Designing a nanobody against an alphaproteobacterial exonuclease

Target, an exonuclease from Alphaproteobacteria: MRAKYIDRLAGEILTGEPDPDSFSTAHMERGKEMEAEARAWYAMTYAPVEQVGFIRLGRAGASPDSLVGDAGGLEIKTAMPTVHLPRLRKGELPNEHRAQVQGNLWISGRQWWDFMSYWPGLPPLVIRVPRDEAYIAKLAAAVDAFNEELDAAVDAIRTFQDFRRAAA

Starting nanobody (both chains are numbered sequentially): QVQLQESGGGLVQSGGSLRLSCAASRNISSSLIMGWYRQAPGNQRELVASILSSGRTNYVDSVKGRFTISRDIAENTVYLQMNSLNPEDTAVYYCKGVWSSFVTTEAYWGKGTQVTVSS

Computed backbone of the complex, before any changes:
Amino acid sequence: MRAKYIDRLAGEILTGEPDPDSFSTAHMERGKEMEAEARAWYAMTYAPVEQVGFIRLGRAGASPDSLVGDAGGLEIKTAMPTVHLPRLRKGELPNEHRAQVQGNLWISGRQWWDFMSYWPGLPPLVIRVPRDEAYIAKLAAAVDAFNEELDAAVDAIRTFQDFRRAAA
Amino acid sequence: QVQLQESGGGLVQSGGSLRLSCAASRNISSSLIMGWYRQAPGNQRELVASILSSGRTNYVDSVKGRFTISRDIAENTVYLQMNSLNPEDTAVYYCKGVWSSFVTTEAYWGKGTQVTVSS
């Protein structure tokens, strides 16, 4: 649903308001508690972490879970045993998180990112992921293409708004 | 700055018990996680047991069923009860604690206490 997402972002730009349907739920609160536990474990066993907000590089952005020292970062995924245990057996970064991890590396400019899969009472998985410059180049190109589509959608709506103001 | 002070180490015969104490200068009820590490000569320091702010505990397999981590909020102290000790448990035992300071985590180590288990 790329077009729907572009229309949502264009609406946020033009109104100056975030989409109200993005509020957290009780399920997100439980996830936040488990994430805090995972972060505490990481800080105990690996390195101190710093929680951060949104990070920008030009027109691209990321909301990483934490930064680690000067050179790294941390992404935490809480996962039920049916997801976590296969990850433990494989011992590799799950493919579905590759874009997020490389995106965090790209936007932050950092050298490595730890991916952590966590479920209370099971051993955590921590995988250190280095920058993949070829993959990052593809991400950057895709973001540029997306921003061009967004610009076109916003311009079309602004042209309509200018016409309506002149007619009033 | 947080100071952690271990006590309770010593010499004990195989099969014996010891209780280690870790007194903290900062309120342990506000800690994110507390734990015990040990380091035998020539080895790296290894995690033995931990207790999260929630009270949930974790142990390495080699000590499960023999060691118990606990805390006493009123005494501001973390304990490690060590039962059925064997010579392989001989090490310097270190307390470690993690607190938050705004958006960062900060970890602190104790100075260590020697545990020696004779055969």

Every structure and binding outcome here was computed, and none was measured.

1. The first step paired R56→V in the nanobody's CDR2 with A107→L in CDR3. R56 had formed a salt bridge with target E37 and rested against P120, while A107 only grazed target A43. Honestly, the prediction looked like a big step backward. No reliable pose emerged. Losing the salt bridge was a plausible cause, though the larger leucine may have contributed.

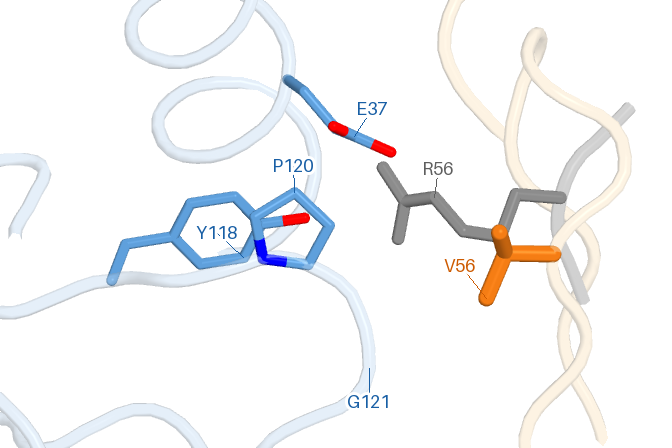
R56→V beside target E37, Y118, P120 and G121, with the old side chain gray, the new one orange and target residues blue. Here and below, any dashes link polar atoms that lie close in one sampled model; some don't hold up in repeat predictions, and the text doesn't count them.

2. M34→Y changed a CDR1 residue that had only brushed target M44. The variant was predicted to associate less readily than the incumbent, the best design so far. Tyrosine made equally little contact. Binder L47 gained packing on M44, but binder Y37 lost it and T105 stopped packing on target V49, so the ring may have disturbed its neighbours.

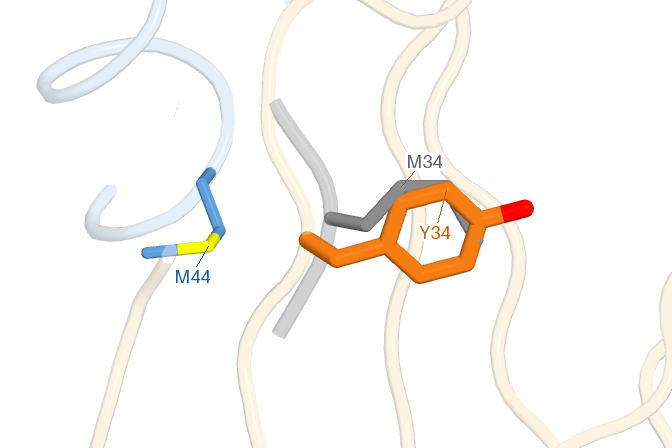
M34→Y near target M44.

3. T105→P replaced a CDR3 threonine that had packed on target A43 and V49 and hydrogen-bonded to V49's backbone through both its own backbone and its side chain. The variant looked, computationally, like a far worse binder than the incumbent. It had no dependable pose. Proline has neither a backbone NH nor a hydroxyl, so it probably could not maintain that pairing.

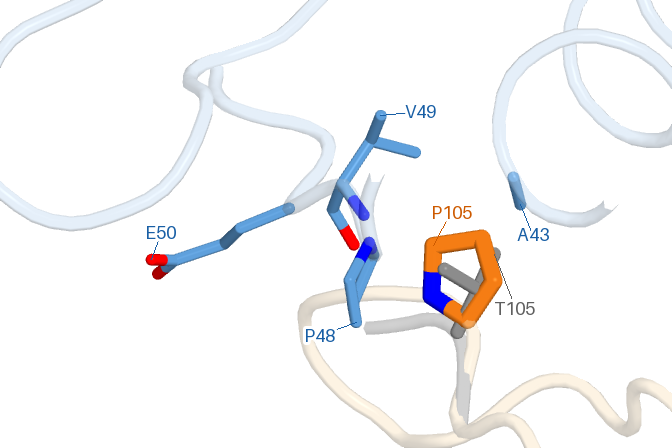
T105→P, overlaid on the incumbent's pose, near target A43, P48, V49 and E50.

4. S30→G in CDR1 came with V103→R in CDR3. S30 had no consistent target contact; V103 lay against target Q51 and shared a backbone hydrogen bond with it. The variant was predicted to bind better and became the incumbent. R103 kept the bond without the packing, G30 made no lasting contact, and T105 stopped packing on V49. These contacts did not explain the gain, although a positive charge near target E50 might have helped.

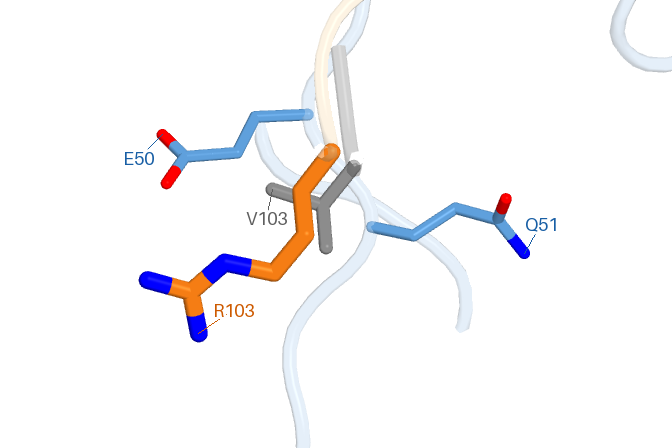
V103→R beside target E50 and Q51.

5. L52→R in CDR2 was combined with T105→M. L52 had packed on target E37, and T105 had touched A43 and made two hydrogen bonds to V49. This mutant was expected to bind about as avidly as the incumbent, which stayed. R52 packed on E37 and hydrogen-bonded to its backbone and to target Y118. M105 kept the backbone bond and packed on R39, A40 and V49. Losses may have offset these gains, including the threonine's side-chain bond, binder Y37's bond to M44 and R56's packing on P120.

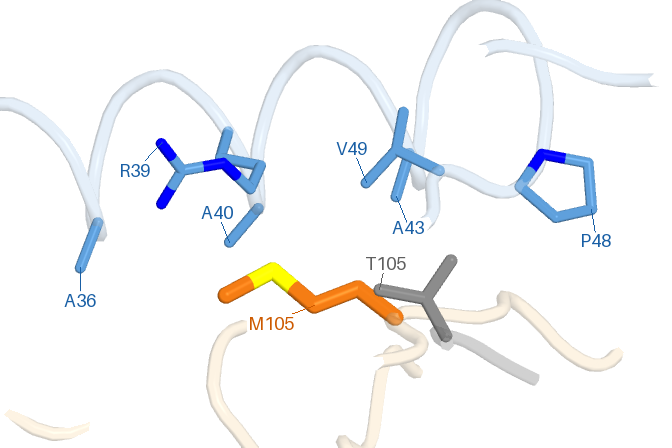
T105→M among target A36, R39, A40, A43, P48 and V49.

6. R56→K and N58→L changed two CDR2 residues: the arginine that met target E37 and P120, and an asparagine that rested on target W41. The model rated this pair a large setback. K56 kept the salt bridge but lost P120, while L58 touched W41, L122 and P123. Arginine's broad, flat tip may have mattered beyond its charge, but the two swaps could not be separated.

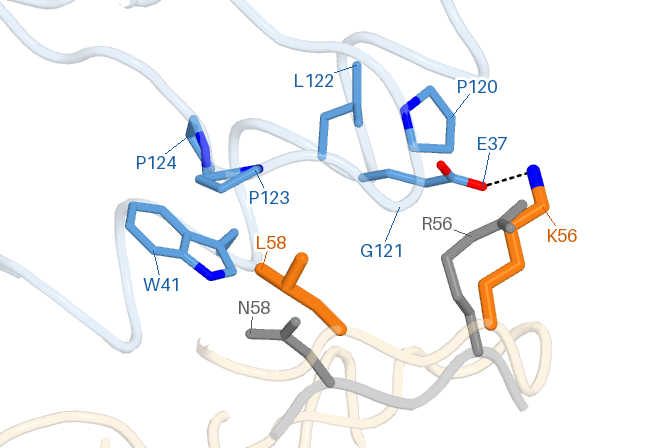
R56→K and N58→L near target E37, W41 and the stretch from P120 to P124.

7. R56→E, on its own, reversed the charge of the residue that had bridged to target E37 and packed on P120. The variant was predicted to associate far less readily than the incumbent. E56 hydrogen-bonded to the backbone of target G121 but placed its negative charge close to E37. Trading attraction for repulsion was the likely cost.

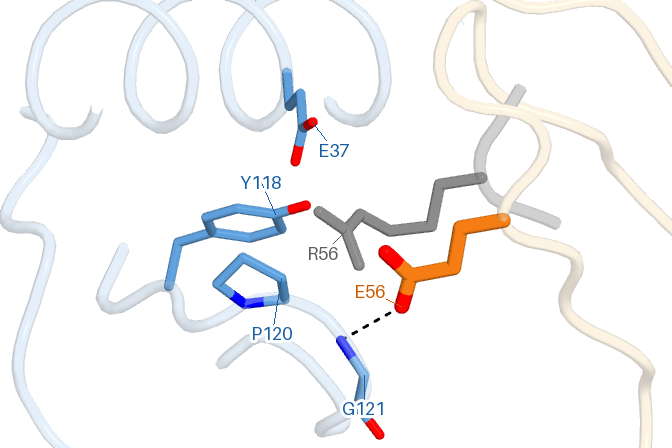
R56→E beside target E37, Y118, P120 and G121.

8. I33→H in CDR1 accompanied S50→T in CDR2. I33 had nestled against target A40, W41 and M44, while S50 had just skimmed W41. In the model, this looked like a much worse binder than the incumbent. H33 kept A40 and M44 but lost W41. T50 reached M44, yet framework residues Y37 and L47 lost their packing on M44 and W41, respectively. Polar histidine probably suited this greasy patch poorly, though threonine could have shared the blame.

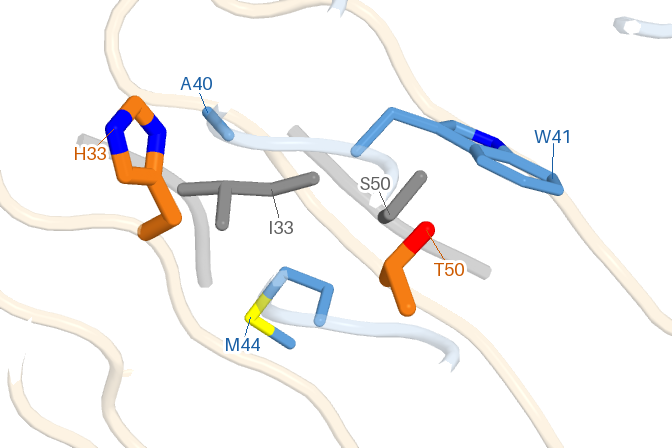
I33→H and S50→T against target A40, W41 and M44.

9. R103→V restored the original valine in place of the arginine whose backbone had bonded to target Q51, leaving G30 unchanged. The variant was predicted to bind worse. V103 retained the bond and even packed on target E50. This isolated a benefit from arginine in step 4, perhaps a longer-range attraction to E50, since no salt bridge had appeared.

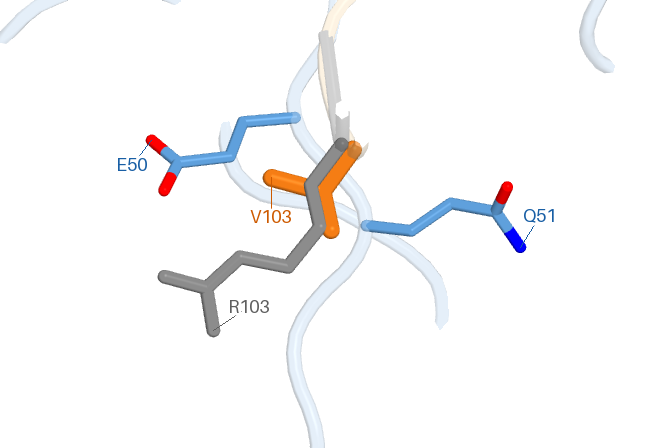
R103→V beside target E50 and Q51.

10. R103→Y and T105→F put aromatic rings at the two CDR3 positions whose backbones had paired with target Q51 and V49; T105 had also touched A43. The mutant was expected to bind far less avidly than the incumbent. The model could not place it convincingly. Either ring might have crowded the closely paired backbones, and arginine's charge was also gone.

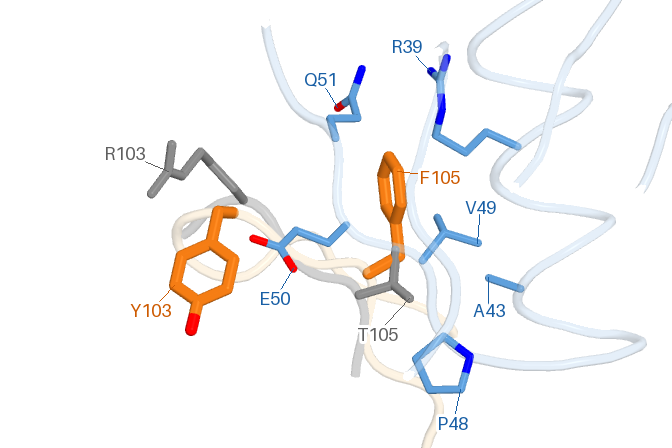
R103→Y and T105→F near target R39, A43 and the stretch from P48 to Q51.

11. G35→H in CDR1 was joined by R103→L. G35 had been at the edge of contact with target M44, and R103 had held the backbone bond to Q51. Honestly, the computed result looked like a severe decline. No trustworthy pose was found. Valine at 103 had cost less, which cast suspicion on fitting histidine into a glycine's space, without clearing leucine.

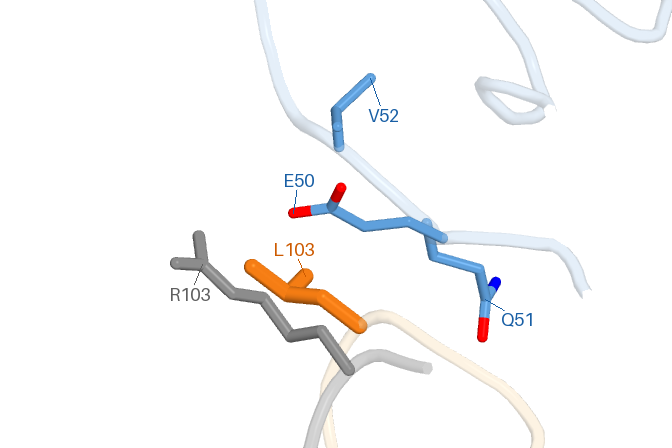
R103→L, overlaid on the incumbent's pose, near target E50, Q51 and V52.

12. L52→S shortened the CDR2 side chain that had lain against target E37. Predicted association was weaker than the incumbent's. Serine scarcely reached E37, suggesting that this position needed enough bulk to cover the helix surface.

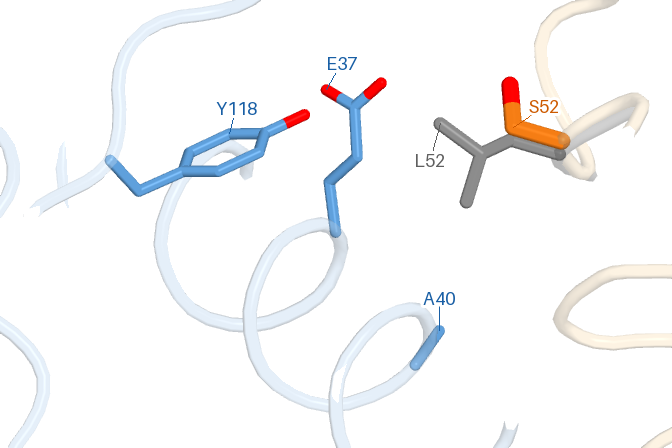
L52→S near target E37, A40 and Y118.

13. L52→F replaced the same leucine, whose packing partner had been target E37. The modelled variant looked like a better binder and became the incumbent. F52 kept E37 and also reached target A40 and W41. The ring probably buried more of the helix, consistent with serine's loss and with the long arginine tolerated in step 5.

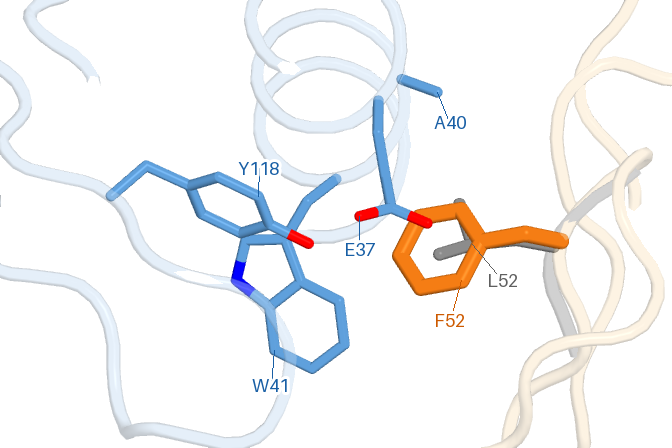
L52→F beside target E37, A40, W41 and Y118.

14. F102→R and T104→I both changed CDR3. F102 had no persistent target contact, and T104 had packed on target E50. The variant was predicted to bind better, and both swaps were carried forward. I104 still packed on E50, R102 made no stable contact, and binder L47 and F52 lost their packing on W41. The contacts left the gain unexplained; added positive charge or isoleucine's preference for an extended backbone might have helped.

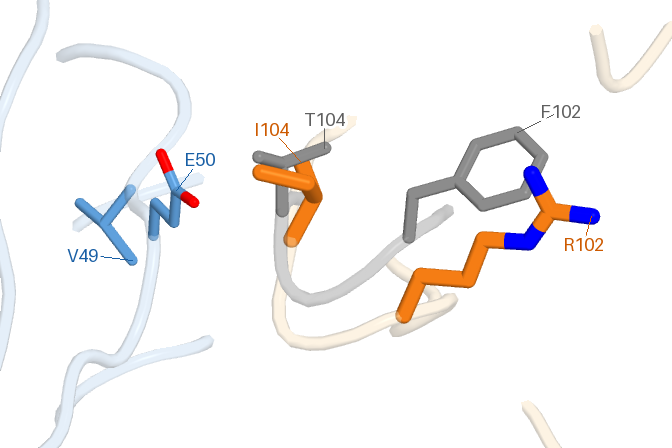
F102→R and T104→I near target V49 and E50.

15. I104→L came with A107→V. I104 had rested on target E50, while A107 had lightly touched A43 and M44. This mutant was expected to bind less avidly than the incumbent. L104 kept E50 and V107 reached target P48, but binder V98 and T105 lost A40, and T105 also lost R39, despite some gains elsewhere. Either swap could have nudged CDR3 into a poorer fit against the helix.

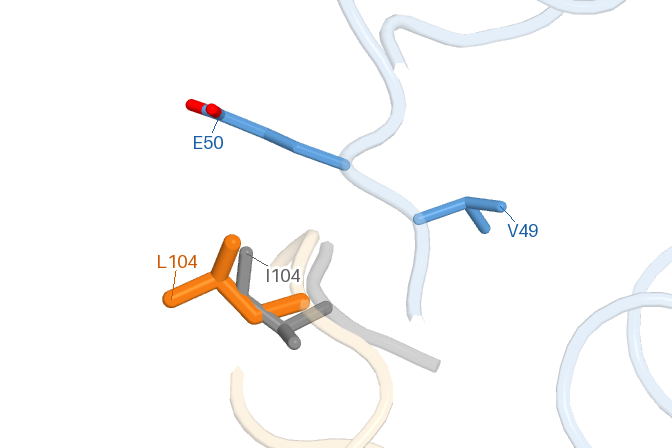
I104→L beside target V49 and E50.

16. V98→Y and T105→E changed two CDR3 residues facing the target helix. V98 had packed on A40 and M44; T105 had packed on R39 and A40 and paired with V49's backbone. The prediction was a steep drop. E105 formed a salt bridge with R39 and Y98 touched A40 and A43, but the pose shifted. Binder K96, R103 and E105 lacked the earlier hydrogen bonds to the backbones of M44, Q51 and V49, respectively, which probably outweighed the new bridge.

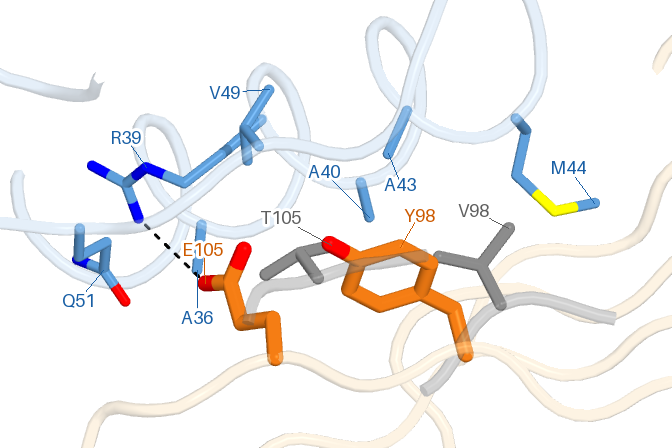
V98→Y and T105→E among target A36, R39, A40, A43, M44, V49 and Q51.

The best design came from step 14 and carried S30→G, L52→F, F102→R, V103→R and T104→I. It had a confidently modelled interface and was predicted to bind far better than the start.

Its sequence: QVQLQESGGGLVQSGGSLRLSCAASRNISGSLIMGWYRQAPGNQRELVASIFSSGRTNYVDSVKGRFTISRDIAENTVYLQMNSLNPEDTAVYYCKGVWSSRRITEAYWGKGTQVTVSS

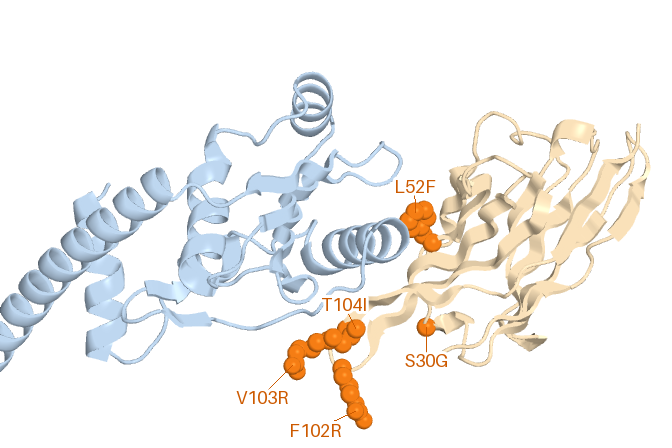
The whole final complex, with the target pale blue, the binder pale orange and side chains differing from the start as orange spheres.

The predictions favored a binder that covered the target helix from E37 to M44 and paired its backbone with the V49–Q51 loop. On the helix, nonpolar L32, I33 and V98 covered A40, with I33 also reaching W41 and M44, while K96 bonded to M44's backbone. Around target E37, the predictions favored a bulky ring at binder position 52 and arginine at 56, which supplied both a salt bridge and packing on P120.

Along the loop, they favored arginine at 103 and a residue able to keep its backbone bond at 105, such as threonine or possibly methionine. I104 and R102 were favored as a pair. They disfavored serine at 52, glutamate at 56, proline at 105 and tyrosine at 34. Histidine at 33 or 35 and aromatic rings at 98, 103 or 105 also fared badly, though only in paired swaps. New contacts did not rescue predicted binding when the backbone pairing was lost.